Scientist: The target is a metal-dependent transcriptional regulator from Eubacteriales: MNQADKRYLEAIYIISMRHEHTRAVDIAKKVKVTRASVSRAIKRLEEQKLICVENKSITLTKIGLEKARKVYYKQVLLEHFFAKVINVSEEVAQKDAEGIKHYISDEVCLNIQKFLLDW

The starting antibody Fv, numbered sequentially along each chain, is: VH: QVQLQQWGAGLLKPSETLSLTCAVYGGSVSDVWSSWIRQPPGKGLEWIGEIYNETTTHYNPSLKSRVTISVDTSKNQFSLKLSSVTAADTAVYYCARDTVIDPFFLIENWGQGTLVTVSS VL: DVVMTQSPLSLPVTPGEPASISCRSSQSVLDDDGYNWLDWYLQKPGQSPQLLIYLASNRLSGVPDRFSGSGSGTDFTLKISRVEAEDVGVYYCMQLHYHPYTFGQGTKVEIK

The predicted pose of the binder on its target:
């Protein structure tokens, strides 16, 4: 799964936590891309069995949810660590977390999480 | 030790609505998948559908027009409704709840099963 | 729907002997990240199904090490190295890669 697909999958997860129905327009607004780009991404994600599309409503499959949650939790964890422990601005924390979350190991994230529980 | 306890009417007439409830003890219905699976007498298992966090449902296309799965987080329960039953819907119905072995959801915890018979 | 085909359908075994159950899917259950979405269940007489193996080869905690799963794509095997009396029942493979999730027809293991 490439980085662009991970971003779309994460966006679907976040929208689904707050809305009953996720549609292509909602994803386009969240990721700030064209509807044409979202349409192509939806086809790729559906082919990978990561989403279901029914009556223009988009839902995560069990597989899609597992992958989306992993990306989402890494982002949240790293933002919190950078902002609170390293004491950078929220903008820098978000940008740097976004830049490294797909490359940082699960081991490092686990130990950051353990560190934060004692902070 | 997550435990599931299920209940509902075991004898129905054709055209009635099957309604089953599953209560979860020792775990939450939130942030996991909850499923219904059925087994006709002497036959194999058939997945009915799943629900995640009241918002995401997936149903077996063979049953989709007649099935509703829902979650009641305040009671820590989930339920199955299957409308317009026929004799073909006679089966033991199981509720199931996922266990998380990060990052995977596993269909591990099963209710005791409820035999539902649709009379002719 | 993805058809899951198990063989044999009936497997009488002598206690202490090995047993092997095959499961074949009509489509590959291997995802793009290399996971095989294939689980194995045992349904003992009068009981609900119990999960043994997840993702083709991972033994669930508390499942004896005499159970092992292998295979990839479309061809999967569950092995019991030394069958015991409590291992009797119907074994099912289940694919979770495609909706609807589908089960094999079952393999009844019994002591002869």
């Amino acid at each position: 799964m490439n980085q662009a697909d991970k971003r779309y999958l994460e966006a679907i997860y976040i929208i689904s936590m707050r809305h009953e129905h996720t549609r292509a327009v909602d994803i386009a607004k969240k990721v700030k891309v064209t509807r044409a780009s979202v349409s192509r991404a939806i086809k790729r994600l559906e082919e990978q069995k990561l989403i279901c599309v029914e009556n223009k409503s988009i839902t995560l499959t069990k597989i899609g949810l597992e992958k989306a949650r992993k990306v989402y939790y890494k982002q949240v964890l790293l933002e919190h660590f950078f902002a609170k422990v390293i004491n950078v601005s929220e903008e820098v924390a978000q940008k740097d977390a976004e830049g490294i979350k797909h490359y940082i190991s699960d081991e490092v994230c686990l130990n950051i999480q353990k560190f934060l529980l004692d902070w | 030790q997550v435990q599931l306890q299920q209940w509902g009417a075991g004898l129905l007439k054709p055209s009635e609505t099957l309604s089953l409830t599953c209560a979860v003890y020792g775990g939450s219905v939130s942030d996991v998948w909850s499923s219904w699976i059925r087994q006709p007498p002497g036959k194999g298992l058939e997945w009915i559908g799943e629900i995640y966090n009241e918002t995401t449902t997936h149903y077996n296309p063979s049953l989709k027009s007649r099935v509703t799965i829902s979650v009641d987080t305040s009671k820590n329960q989930f339920s199955l409704k299957l409308s317009s039953v026929t004799a073909a819907d006679t089966a033991v119905y199981y509720c199931a709840r996922d266990t998380v072995i990060d990052p995977f959801f596993l269909i591990e915890n099963w209710g005791q099963g409820t035999l539902v018979t649709v009379s002719s | 729907d993805v058809v899951m085909t198990q063989s044999p359908l009936s497997l009488p075994v002598t206690p202490g002997e090995p047993a092997s159950i095959s499961c074949r899917s009509s489509q590959s259950v291997l995802d793009d990240d290399g996971y095989n979405w294939l689980d194995w269940y045992l349904q003992k007489p009068g009981q609900s199904p119990q999960l043994l193996i997840y993702l083709a080869s991972n033994r669930l905690s508390g499942v004896p090490d005499r159970f092992s799963g292998s295979g990839s794509g479309t061809d999967f095997t569950l092995k019991i190295s030394r069958v015991e009396a409590e291992d009797v029942g119907v074994y099912y493979c289940m694919q979770l890669h495609y909706h609807p999730y589908t089960f094999g027809q079952g393999t009844k293991v019994e002591i002869k």

All structures and outcomes here are computed predictions, not measurements.

The first step is VH Y52E/H58M with VL D32H. VH Y52 rests on target L65, VH H58 touches C52 and hydrogen-bonds to T59 and the L60 backbone, and VL D32 grazes Q48. How does this affect recognition of the target?

Colleague: Predicted recognition suffers badly, so the starting design remains the running best. No reliable pose emerges. Putting a charge against leucine and removing histidine's hydrogen bonds could both hurt, but their effects can't be separated.

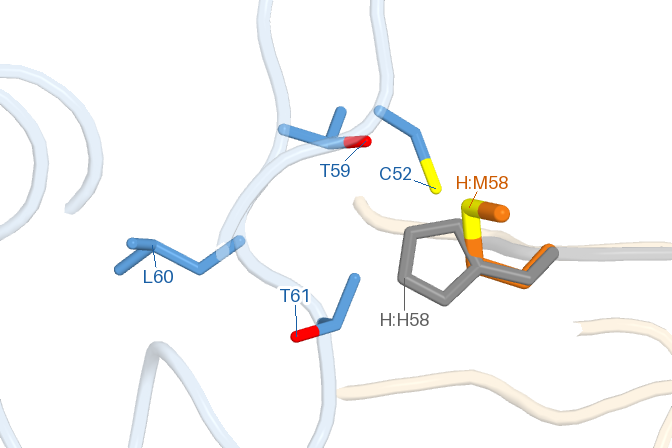
VH H58M overlaid on the earlier pose, with the old side chain gray, the new one orange, and target C52, T59, L60 and T61 blue. The close-ups each come from a single predicted structure, whose polar contacts are dashed; the text goes by what most predictions agree on, which may be fewer bonds.

Scientist: In VL D32S/W37Y, the old aspartate grazes target Q48 and the tryptophan lies against I63 and E66. Beneficial, detrimental or neutral?

Colleague: Beneficial in the prediction, and this becomes the running best. VL S32 brushes target M1 and Q48, while VL Y37 keeps the I63 contact and hydrogen-bonds to E66. The smaller ring or its hydroxyl may help, though the serine arrives with it.

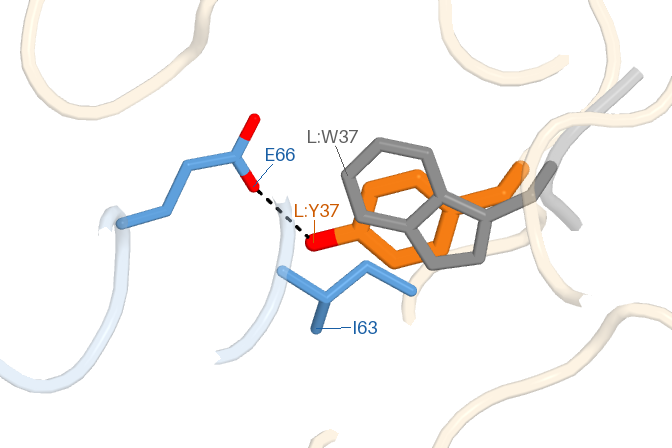
VL W37Y beside target I63 and E66.

Scientist: VH P103 touches target K70. For binding, is P103F an upgrade or a downgrade?

Colleague: A predicted upgrade, and it carries forward. Phenylalanine lies against target R69, K70 and Y73. Its ring probably covers more of this helix, meeting the tyrosine and the hydrocarbon stems of the basic residues.

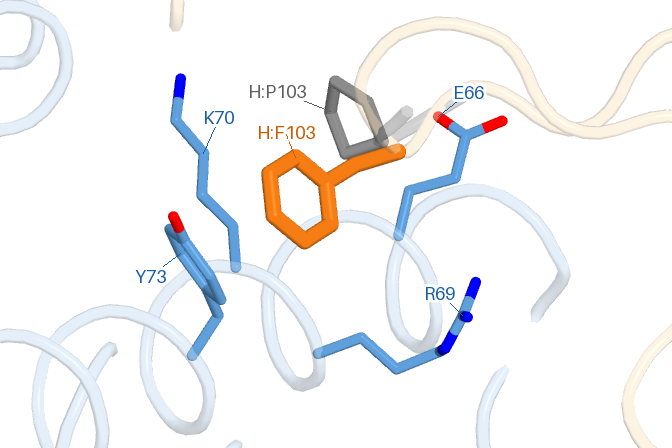
VH P103F with target E66, R69, K70 and Y73.

Scientist: Next is VH D31G/T55S with VL H97F. Neither VH residue has a steady target contact, and VL H97 sits against K49 and I63. What happens to recognition?

Colleague: Modelled recognition improves, and all three replacements join the running best. VH G31 still has no steady contact, VH S55 meets target E20, and VL F97 keeps histidine's partners. VL S32 also gains a hydrogen bond to the target's M1 backbone. A more hydrophobic ring may suit I63, but no single replacement can take the credit.

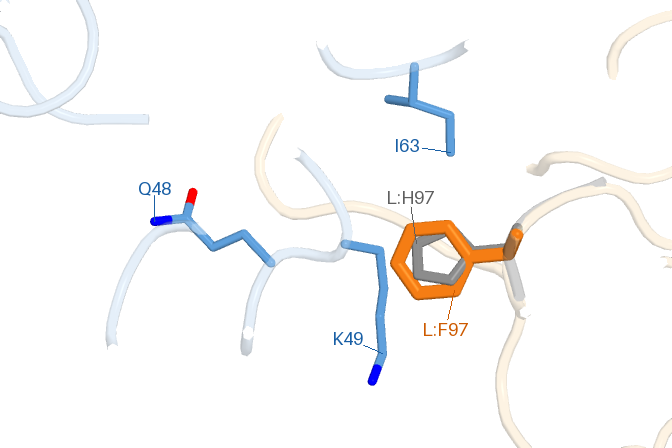
VL H97F with target Q48, K49 and I63.

Scientist: VH F105 nestles among target K62, L65, E66 and R69, its backbone hydrogen-bonding to E66, while VL L96 skims I63. Which label fits VH F105K with VL L96M: beneficial, detrimental or neutral?

Colleague: Strongly detrimental, by prediction, so the running best stands. The variant has no trustworthy pose. Lysine plausibly sacrifices aromatic packing and brings positive charge near target K62 and R69, although the methionine may contribute.

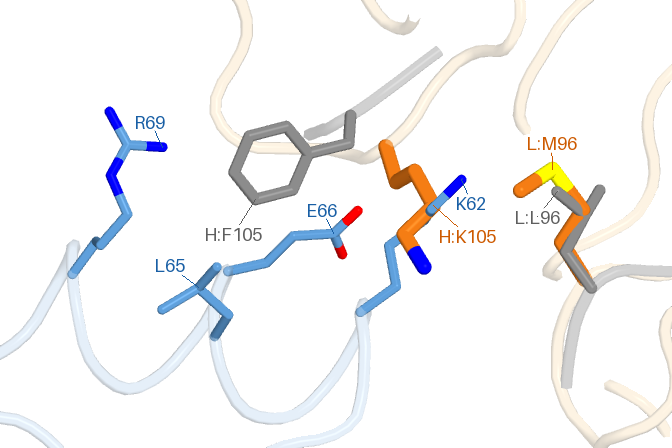
VH F105K and VL L96M overlaid on the earlier pose, with target K62, L65, E66 and R69.

Scientist: In the running best, VH E50 forms a salt bridge with target K62, which VL Y101 just reaches. Is VH E50Y with VL Y101A an upgrade or a downgrade?

Colleague: A computed downgrade, and it is dropped. VH Y50 touches K62 without pairing with its charge, and VL A101 has no lasting contact. Target T59 also loses its contact with VH T56 and its hydrogen bond with VH H58. The missing salt bridge is a likely cause, though either replacement could be responsible.

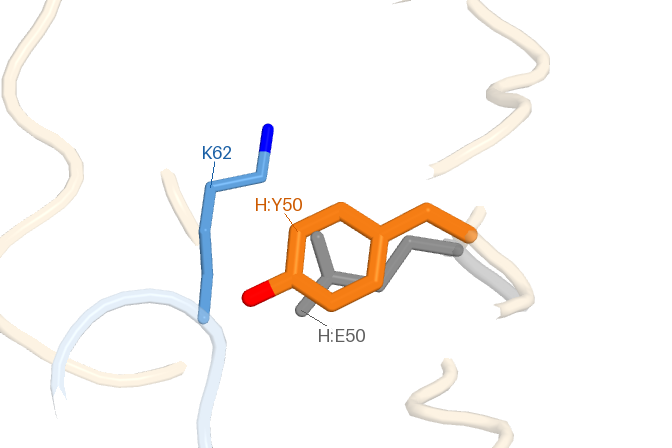
VH E50Y beside target K62.

Scientist: VL Y37 touches target I63 and hydrogen-bonds to E66. Can you help me understand how Y37F affects recognition?

Colleague: Predicted recognition looks essentially the same, and tyrosine stays. Phenylalanine keeps the I63 contact without the hydrogen bond, suggesting that the ring matters more than the hydroxyl.

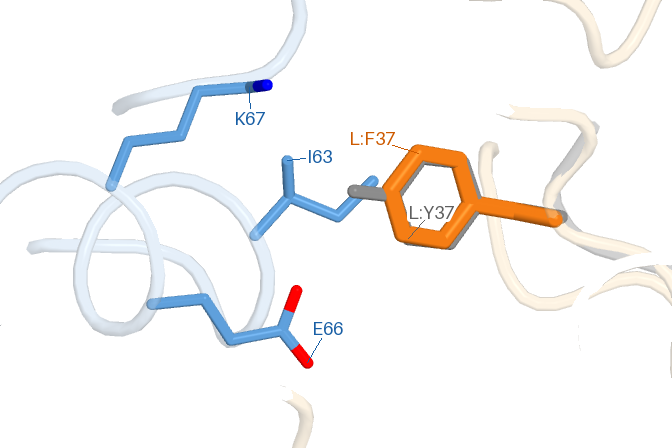
VL Y37F with target I63, E66 and K67.

Scientist: VL S32 hydrogen-bonds to the target's M1 backbone. Would you call S32E beneficial, detrimental or neutral?

Colleague: Neutral as modelled, so serine stays. Glutamate leans on target Q48 instead, and VL Y37 loses its bond to E66. Either those hydrogen bonds add little or the new contact compensates.

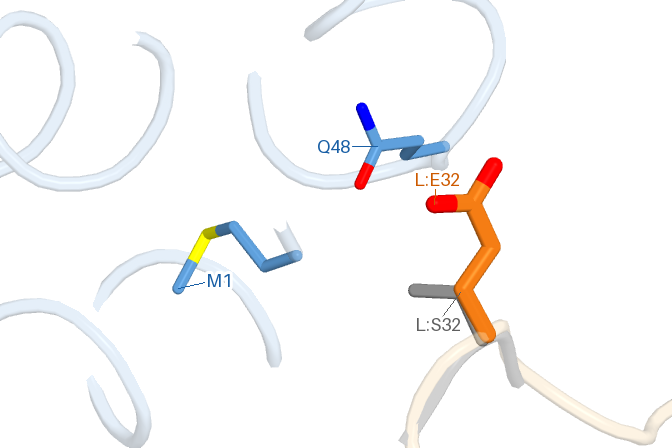
VL S32E with target M1 and Q48.

Scientist: VL S32D swaps that same M1-bonded serine for the original aspartate. Upgrade or downgrade?

Colleague: Neither; a predicted sideways move that leaves the running best unchanged. Aspartate only brushes target M1 and Q48, and VL Y37 again loses its E66 bond. This tolerance hints that W37Y drove the second step's gain, though the surrounding sequence now differs.

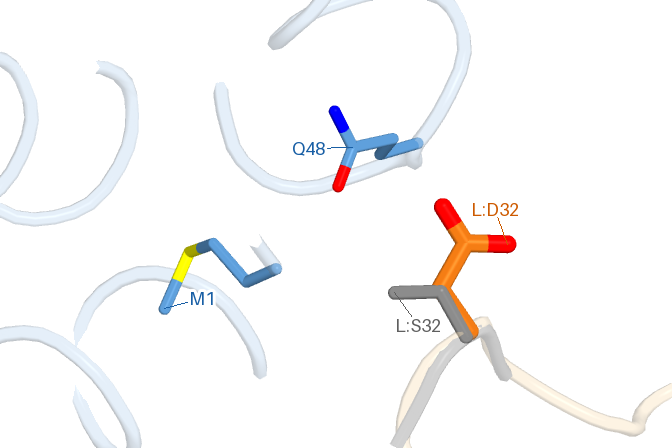
VL S32D with target M1 and Q48.

Scientist: VH S55 rests against target E20. What does S55H do to recognition?

Colleague: It looks about the same in the prediction, and serine is retained. Histidine keeps the contact and adds a hydrogen bond to E20, perhaps gaining no more than it costs to displace water.

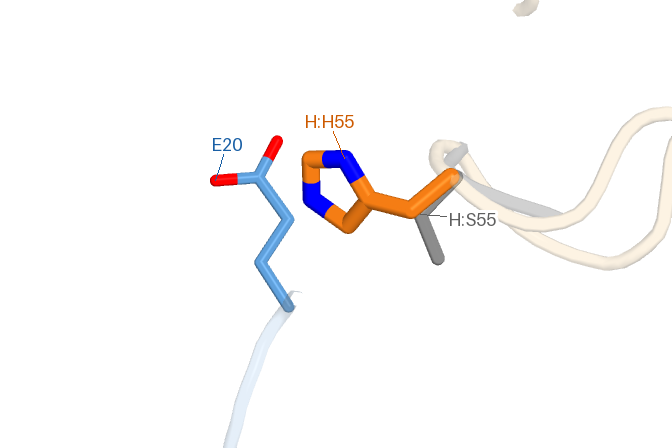
VH S55H beside target E20.

Scientist: VH F103 covers target R69, K70 and Y73. Choose a label for F103Q: beneficial, detrimental or neutral.

Colleague: Detrimental, as computed, so phenylalanine stays. Glutamine keeps only the K70 contact. A flexible polar side chain seems a poor substitute for a broad ring.

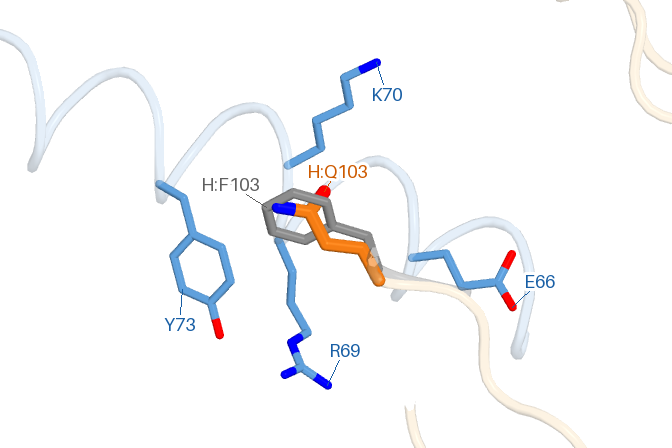
VH F103Q with target E66, R69, K70 and Y73.

Scientist: VH F103L puts leucine in place of that ring on target R69, K70 and Y73. Is that an upgrade or a downgrade?

Colleague: A predicted downgrade, and the running best holds. Leucine also reaches only K70, and a new hydrogen bond from the VH G31 backbone to target R69 doesn't make up the loss. Hydrophobicity alone appears insufficient without the ring's reach and flat face.

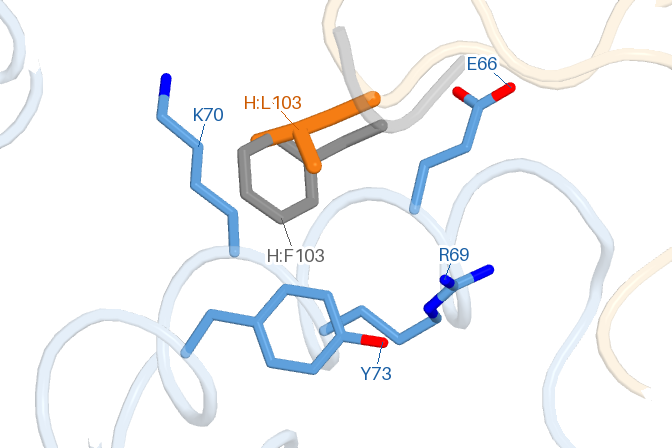
VH F103L with target E66, R69, K70 and Y73.

Scientist: VH W33 lies against target T61, K62 and L65, and VL Y98 against K49. How does recognition respond to VH W33Y with VL Y98R?

Colleague: It is predicted to suffer greatly, and neither replacement is kept. VH Y33 retains K62 and L65, loses T61 and hydrogen-bonds to the L60 backbone. VL R98 still touches K49, bringing like charges together, and VL S32 loses its bond to M1. Repulsion is a plausible cause, but the smaller ring may share the blame.

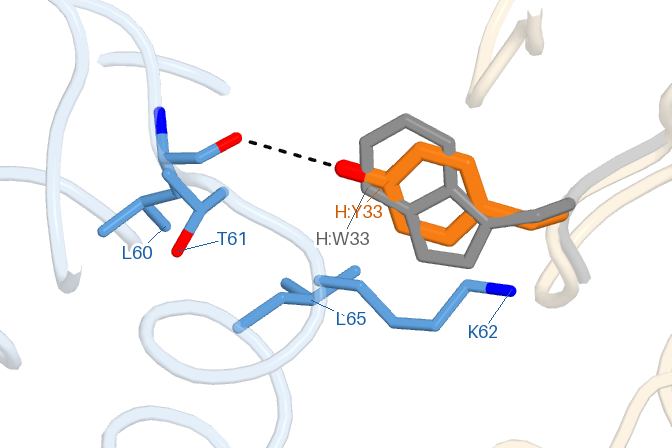
VH W33Y with target L60, T61, K62 and L65.

Scientist: Now take VH W33F/V100I with VL S32D. The tryptophan contacts target T61, K62 and L65, the valine grazes R69, and the serine bonds to the M1 backbone. Beneficial, detrimental or neutral?

Colleague: Neutral in the prediction, so nothing carries forward. VH F33 keeps K62 and L65, VH I100 grazes R69, VL D32 skims M1 and Q48, and VH T56 loses contact with T59. A smaller ring seems tolerable at VH 33, which points toward VL Y98R in the previous step without clearing tyrosine's hydroxyl.

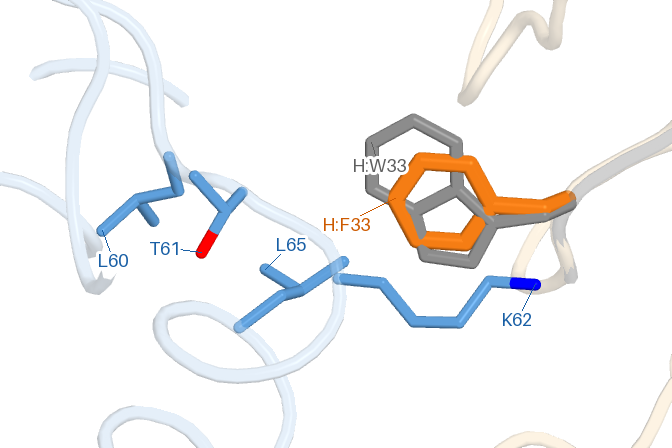
VH W33F with target L60, T61, K62 and L65.

Scientist: Which design is best overall?

Colleague: The one carrying VH D31G/T55S/P103F and VL D32S/W37Y/H97F, predicted to be far better than the start, with a confidently modelled interface: VH: QVQLQQWGAGLLKPSETLSLTCAVYGGSVSGVWSSWIRQPPGKGLEWIGEIYNESTTHYNPSLKSRVTISVDTSKNQFSLKLSSVTAADTAVYYCARDTVIDFFFLIENWGQGTLVTVSS VL: DVVMTQSPLSLPVTPGEPASISCRSSQSVLDSDGYNYLDWYLQKPGQSPQLLIYLASNRLSGVPDRFSGSGSGTDFTLKISRVEAEDVGVYYCMQLFYHPYTFGQGTKVEIK

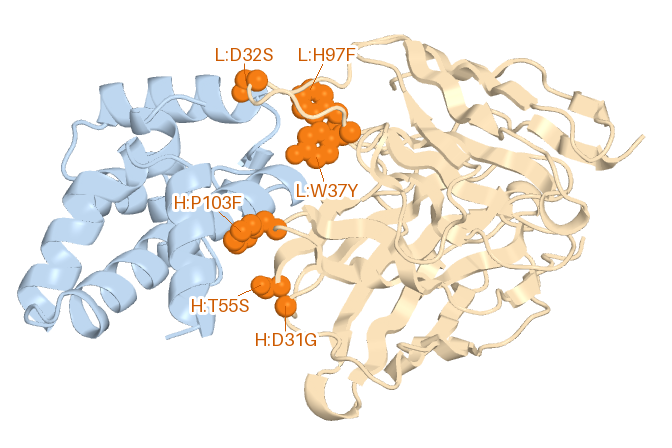
The whole final complex, with the target pale blue, the binder pale orange and side chains that differ from the start as orange spheres.

Scientist: What does this target want from a binder?

Colleague: The predictions favor aromatic rings along the target helix from K62 to Y73. The clearest case is VH F103, where proline, glutamine and leucine all fare worse. VH W33, Y52, F104 and F105 cover more of that helix, while VL F97 and either tyrosine or phenylalanine at VL 37 meet I63.

Around those rings, the favored design pairs charges: VH E50 and D98 with target K62, VL D31 and D33 with target K67, and VH K64 with target E54. VH H58 hydrogen-bonds to target T59. Hydrogen bonds from VL 32, VL 37 and VH 55 seem to matter little.

The predictions argue against putting charged residues in place of the rings at VH 52, VH 105 and VL 98, or giving up VH E50 or H58, although each of those warnings rests on combined replacements.